# Minibinder design review: a TetR family regulator

The target is a TetR family transcriptional regulator from Lactobacillaceae.

Target sequence: MPTQTFENLTESKQDLVRQALLEEFSKHNLADAQVARIVKSARIARGAFYKYFADLTDAYRYLYQYAMNDLHDTRIRAHRLLTAQEYVDQVTTFLEQVSASPYQELIQRHYAVNEALLHTQVVPRLRPASAVEWAVMVLVHETIREALWQPQERSEATQRLAEALTSLLARGD

Starting binder: SPAPFPSLFLFWLMYQFADNPEEALRFLKKKFGISDDNPEVKELQALLDSGDKSDETLDAFWAIFRRLAQEVEEQ

Modelled complex:
Amino acid sequence: MPTQTFENLTESKQDLVRQALLEEFSKHNLADAQVARIVKSARIARGAFYKYFADLTDAYRYLYQYAMNDLHDTRIRAHRLLTAQEYVDQVTTFLEQVSASPYQELIQRHYAVNEALLHTQVVPRLRPASAVEWAVMVLVHETIREALWQPQERSEATQRLAEALTSLLARGD
Amino acid sequence: SPAPFPSLFLFWLMYQFADNPEEALRFLKKKFGISDDNPEVKELQALLDSGDKSDETLDAFWAIFRRLAQEVEEQ
Repeated sequence: MPTQTFENLTESKQDLVRQALLEEFSKHNLADAQVARIVKSARIARGAFYKYFADLTDAYRYLYQYAMNDLHDTRIRAHRLLTAQEYVDQVTTFLEQVSASPYQELIQRHYAVNEALLHTQVVPRLRPASAVEWAVMVLVHETIREALWQPQERSEATQRLAEALTSLLARGD
Repeated sequence: SPAPFPSLFLFWLMYQFADNPEEALRFLKKKFGISDDNPEVKELQALLDSGDKSDETLDAFWAIFRRLAQEVEEQ
């Protein structure tokens, strides 16, 4: 969570800091990130970094949430029960948006490596409304991970998701 | 009939903020410009202010959060 000091910066200054974070976390896993590279790229003092963020993990969470917020511009309106195909379409659209964005490497690293570092102390982790919803959440999440890690396998990963969700959601009602 | 399943974005919110419901509410309010006068925001904030971290309270929080997020996403 960024501090109020960061939030009070001009958008131009926030963008400079965000671009420095994006460069660092696109090129390096969270465990290997260095404040020194970030502050050099953003042209800020090391002390200023700690006025904005508690630590590298805080800065990473901010940047990742910012990137995911920026990518959220297309939605299937959920006025009804979503079908297997609708989930596959949302996943496919998200993967295409990621690929067309400056965030591809950031998000690829998130699913591959960095996410595990952020959730090691969460109990419970998820609160789905049902076991079926939990299964959908898990299958969607893992499909995204596989497709980002091995882009050449995206079609096969999304096809497997379609088959799994069709079977899972075909239980009646 | 069954309740609507969450969108991919709502799944991401629940996954990302699973251990930080206060941050989840702050994120959602900022993204959609939701007023603090919104009745569901008030209810969510009251659950946060209780300090009660029981499964019952967290389940109630996320049920209301899900409903709010789906409503604002449809706008």

All structures and binding effects here are computed predictions, not laboratory measurements.

## The N-terminal loop and the patch around target Arg61

Round 1 mutates the binder's proline 2 to aspartate and phenylalanine 17 to aspartate. The originals rest against target Leu81 and Gln65, respectively. The pair is predicted to be highly unfavorable for binding. No reliable pose emerges to explain why, and the starting design remains the baseline.

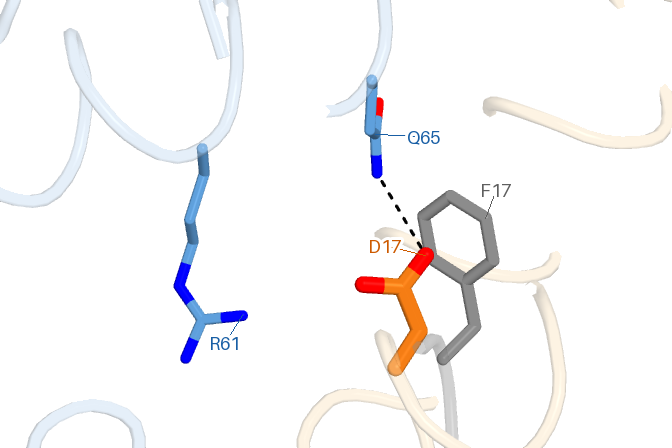
Phenylalanine 17 (old side chain, gray) to aspartate (new, orange), with target Arg61 and Gln65 (blue). Here and below, any dashes link polar atoms that lie close in one sampled model; the description keeps to bonds found in a majority of the models.

Round 2 changes alanine 3, which grazes target Leu81, to glutamate, and glutamate 23, which bonds with target Arg61 and Gln65, to lysine. Afterward, the binder is expected to bind more loosely. Its Lys23 touches only target Met1, suggesting that reversing the charge costs a useful salt bridge.

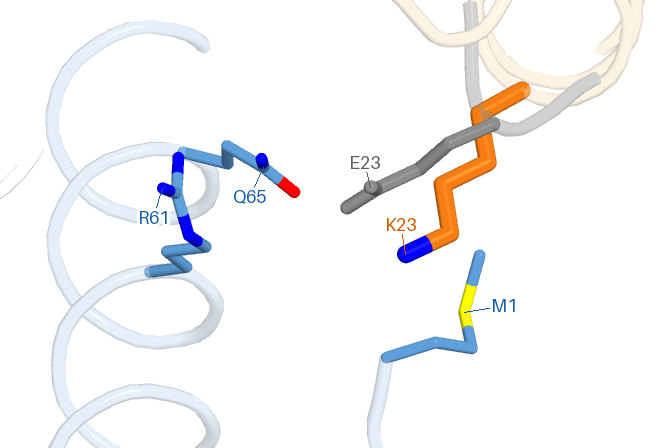
Glutamate 23 to lysine, with target Met1, Arg61 and Gln65.

Round 3 combines phenylalanine 5 to leucine, glutamine 16 to glutamate and alanine 18 to proline. On the target, the first covers a hydrophobic patch around Tyr87, the second meets Tyr64 and Gln65, and the third brushes Arg125. With these mutations, the modelled grip is looser than the baseline's. Binder Leu5 covers less surface and Glu16 approaches the like charge of target Glu115; either could contribute, as could the proline.

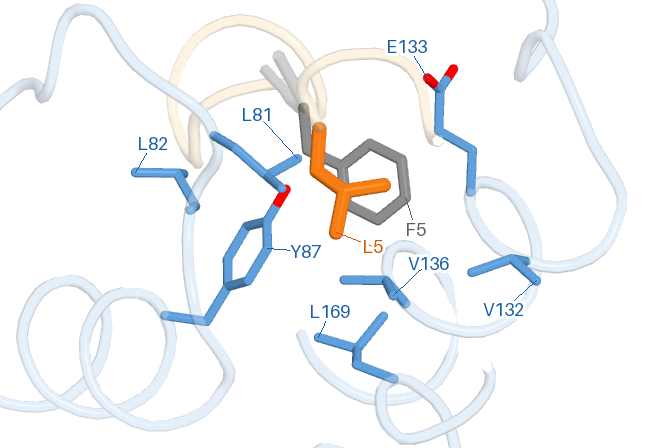
Phenylalanine 5 to leucine, with target Leu81, Tyr87, Val132, Val136 and Leu169.

Round 4 makes proline 2 to lysine, glutamine 16 to glutamate and asparagine 20 to glutamate. The proline touches target Leu81, the glutamine meets target Tyr64 and Gln65, and the asparagine has no stable partner. Relative to the baseline, the predicted association strengthens, and all three carry forward. Both glutamates form salt bridges with target Arg61, replacing binder Glu23, while the lysine reaches target Asp173. Charge pairing plausibly helps, though no mutation is isolated.

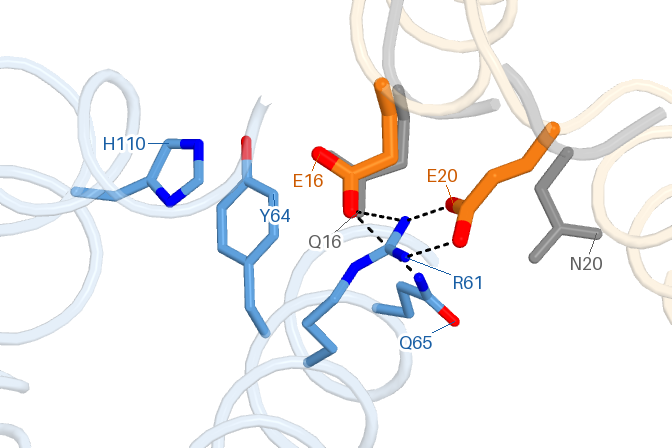
Glutamine 16 and asparagine 20 to glutamate, with target Arg61, Tyr64 and Gln65.

Round 5 changes glutamate 16 to histidine and arginine 66 to histidine. The originals pair with target Arg61 and Glu133, respectively. This variant's interface is predicted to bind far worse. Both salt bridges disappear, probably because histidine, largely neutral, replaces neither charge.

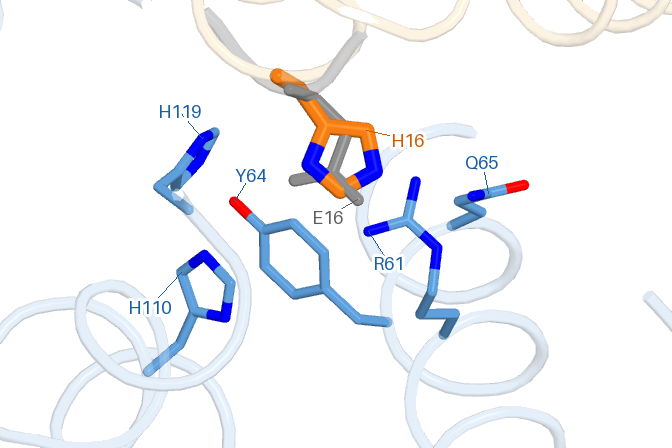
Glutamate 16 to histidine, with target Arg61, Tyr64 and Gln65.

## The surface around target Phe94 and His72

Round 6 mutates leucine 8, nestled against target Gln90, Val91 and Phe94, to serine. The mutation is computed to be strongly unfavorable. Serine adds a hydrogen bond to target Gln90 but leaves the other two, so a small polar group appears unable to replace hydrophobic packing here.

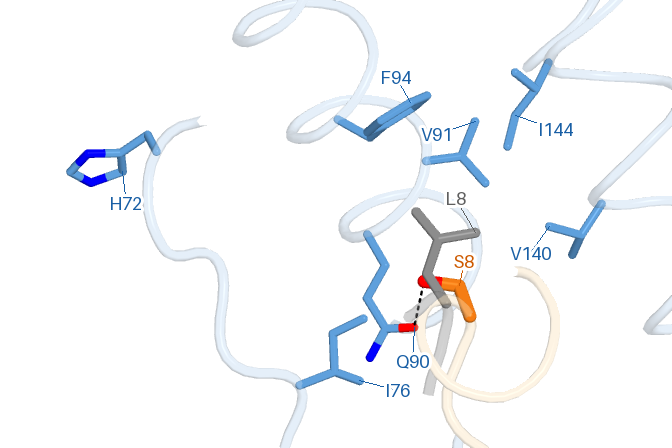
Leucine 8 to serine, with target Gln90, Val91 and Phe94.

Round 7 changes that same leucine 8 to phenylalanine, and phenylalanine 9, which lies against target His72, to glutamine. The binder is then expected to bind much more loosely. The glutamine keeps that contact, and the new ring reaches target His72, Phe94, Val140 and Ile144, but binder Pro6 loses its backbone hydrogen bond to target Tyr87. The ring's bulk may displace the neighboring loop, although the glutamine could share responsibility.

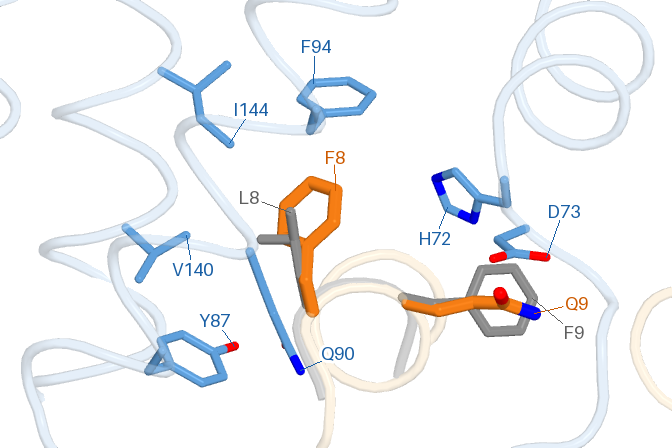
Leucine 8 to phenylalanine and phenylalanine 9 to glutamine, with target His72, Tyr87, Phe94, Val140 and Ile144.

Round 8 makes lysine 2 to glutamate, phenylalanine 9 to tyrosine and phenylalanine 17 to asparagine. The originals touch target Asp173, His72 and Gln65, respectively. Once mutated, the binder is predicted to grip more loosely than the baseline. Hydrogen bonds form to target Asn69 and Gln65, but binder Trp12 loses target Tyr64, and binder Glu16 loses its salt bridge. Those losses may outweigh the gains.

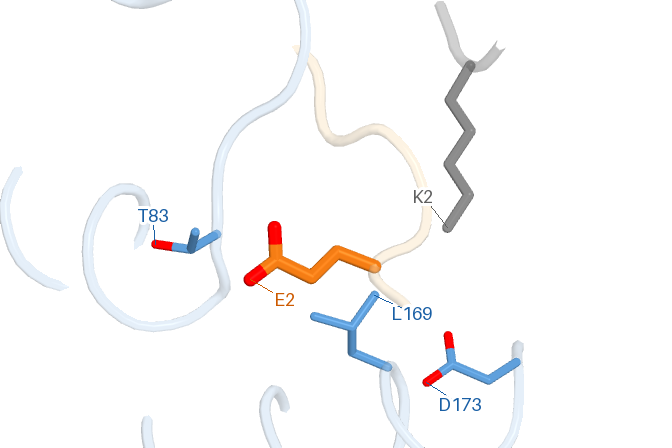
Lysine 2 to glutamate, with the old binder overlaid on the new pose beside target Thr83, Leu169 and Asp173.

## The N-terminal loop and helix 4

Round 9 pairs phenylalanine 5 to leucine with aspartate 59 to asparagine. The ring covers the patch around target Tyr87, and the aspartate forms a salt bridge with target Arg127. The computed association strengthens, making this the baseline. Leucine keeps target Tyr87 and Glu133, while asparagine hydrogen-bonds to target Arg127. These sparser contacts do not explain the gain, and the same leucine appears in round 3's weaker variant, so neither mutation earns individual credit.

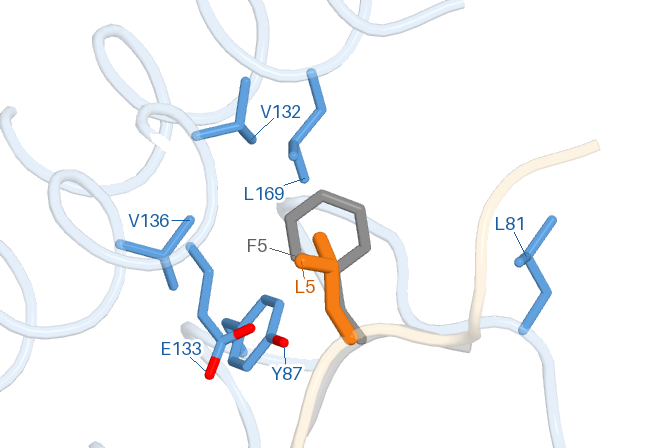
Phenylalanine 5 to leucine, with target Leu81, Tyr87, Glu133 and Leu169.

Round 10 mutates glutamate 73, which skims target Ala78, to methionine. The modelled interface binds worse. Methionine makes only glancing contact with target Ile76, Arg77 and Ala78, while distant contacts around binder Tyr15 rearrange. A hydrophobic side chain may find too little burial here.

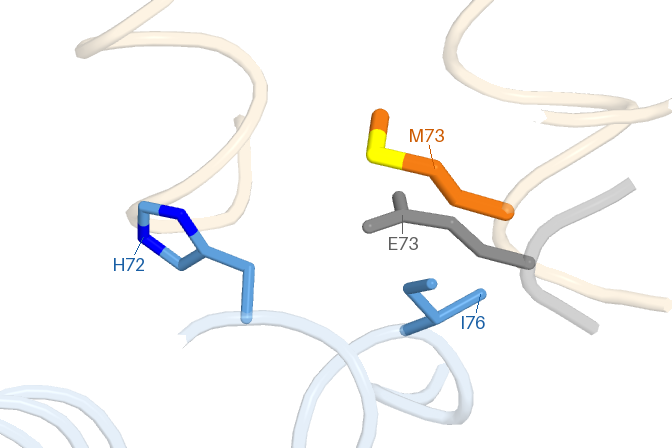
Glutamate 73 to methionine, with target His72 and Ile76.

## Helix 1 and its flanking loops

Round 11 changes tyrosine 15, which contacts target His119, Leu126 and His141, to arginine. The mutation is predicted to favor binding and joins the baseline. Arginine retains the latter two contacts, and binder Leu8 gains target Ile144. Arginine's long, flexible chain may let the helix settle better; no new salt bridge appears.

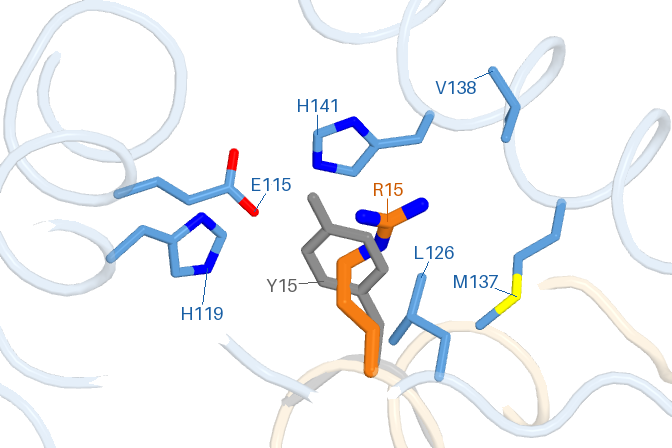
Tyrosine 15 to arginine, with target Glu115, His119, Leu126 and His141.

Round 12 makes phenylalanine 9 to glutamate and phenylalanine 11 to threonine. The first ring meets target His72, the second target Tyr87, Glu133, Val136 and Met137. After both mutations, binding is expected to be far looser. Glutamate merely grazes target Arg75 and threonine keeps only target Met137, pointing to lost packing at one or both sites.

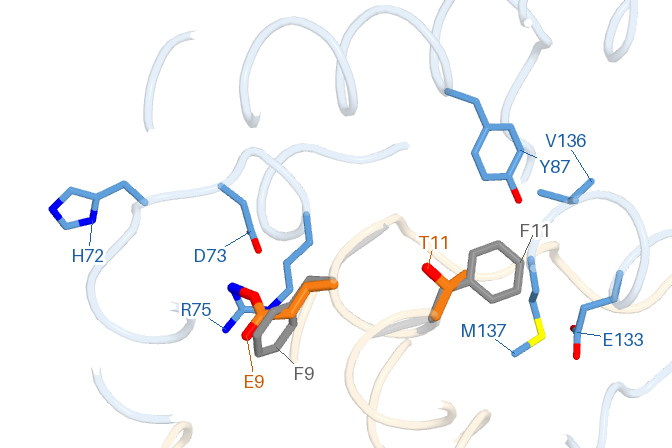
Phenylalanine 9 to glutamate and phenylalanine 11 to threonine, with target His72, Arg75, Tyr87 and Met137.

Round 13 mutates aspartate 19, lightly touching target Val122, Pro124 and Arg125, to methionine. The predicted grip becomes much looser than the baseline's. The pose shifts, methionine brushes target Gln65, and binder Trp12 loses its hydrogen bond to target Tyr64. Aspartate may support the loop's shape despite making little contact itself.

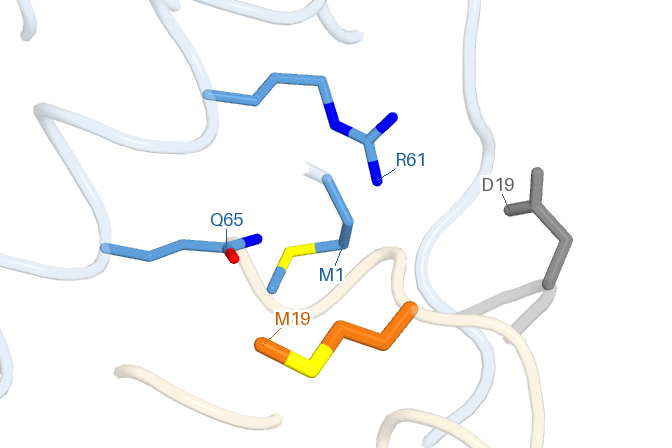
Aspartate 19 to methionine, with the old binder overlaid on the new pose beside target Met1, Arg61 and Gln65.

Round 14 changes lysine 2, hydrogen-bonded to target Gly172 and Asp173, to glutamate, and phenylalanine 9, against target His72, to leucine. The computed association is essentially unaltered, and the baseline stays. Glutamate finds no lasting partner, while leucine preserves the histidine contact. The lysine's bonds therefore seem dispensable, as does the aromatic ring.

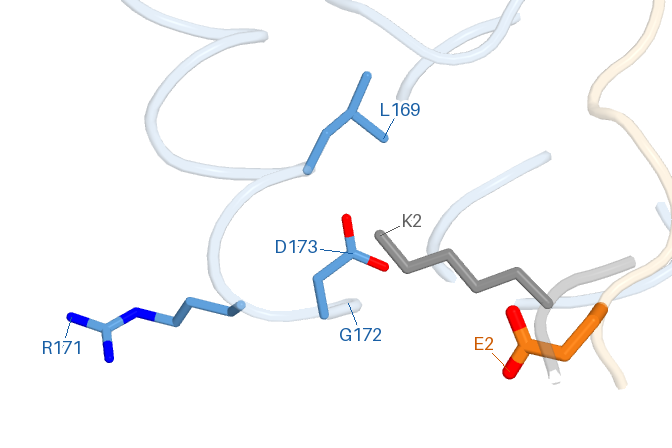
Lysine 2 to glutamate, with target Arg171, Gly172 and Asp173.

Round 15 mutates phenylalanine 11, seated among target Tyr87, Glu133, Val136 and Met137, to leucine. This interface is predicted to bind about as well, and the mutation is not kept. Leucine contacts target Met137 and Val140, suggesting that another sizable hydrophobic residue can serve here.

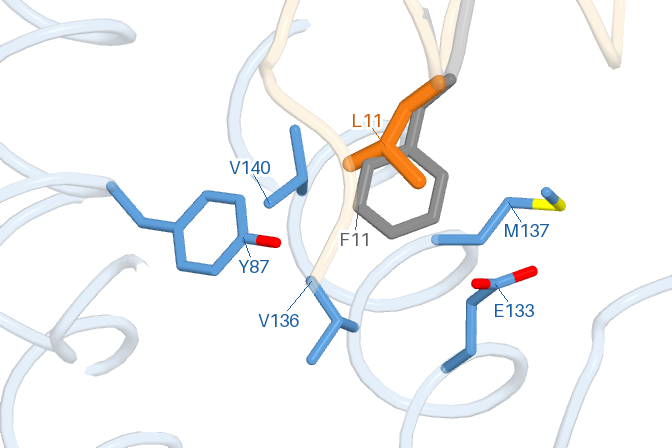
Phenylalanine 11 to leucine, with target Tyr87, Val136, Met137 and Val140.

## The whole interface

The best design comes from round 11 and carries the mutations to Lys2, Leu5, Arg15, Glu16, Glu20 and Asn59. It has a confidently modelled interface and is predicted to bind far better than the start.

Final binder: SKAPLPSLFLFWLMREFADEPEEALRFLKKKFGISDDNPEVKELQALLDSGDKSDETLNAFWAIFRRLAQEVEEQ

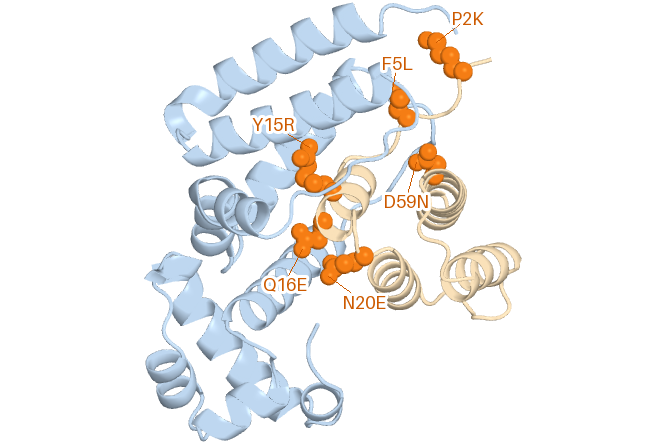
The final complex, with the target pale blue, the binder pale orange and mutated side chains as orange spheres.

The predictions favor a hydrophobic face on binder helix 1: Leu8 against target Val91 and Phe94, phenylalanine or leucine at positions 9 and 11, and Trp12, never varied, against target Tyr64 and Met68. Around this core, they favor binder Arg15 beside target Leu126 and His141, glutamates at 16 and 20 together facing target Arg61, and binder Arg66 paired with target Glu133. Binder Leu5 and Asn59 are supported only as a pair.

They disfavor serine at binder position 8 and methionine at 19 or 73. Combined mutations also caution against phenylalanine at 8, polar replacements at 9, 11 and 17, lysine at 23, and histidines at 16 and 66.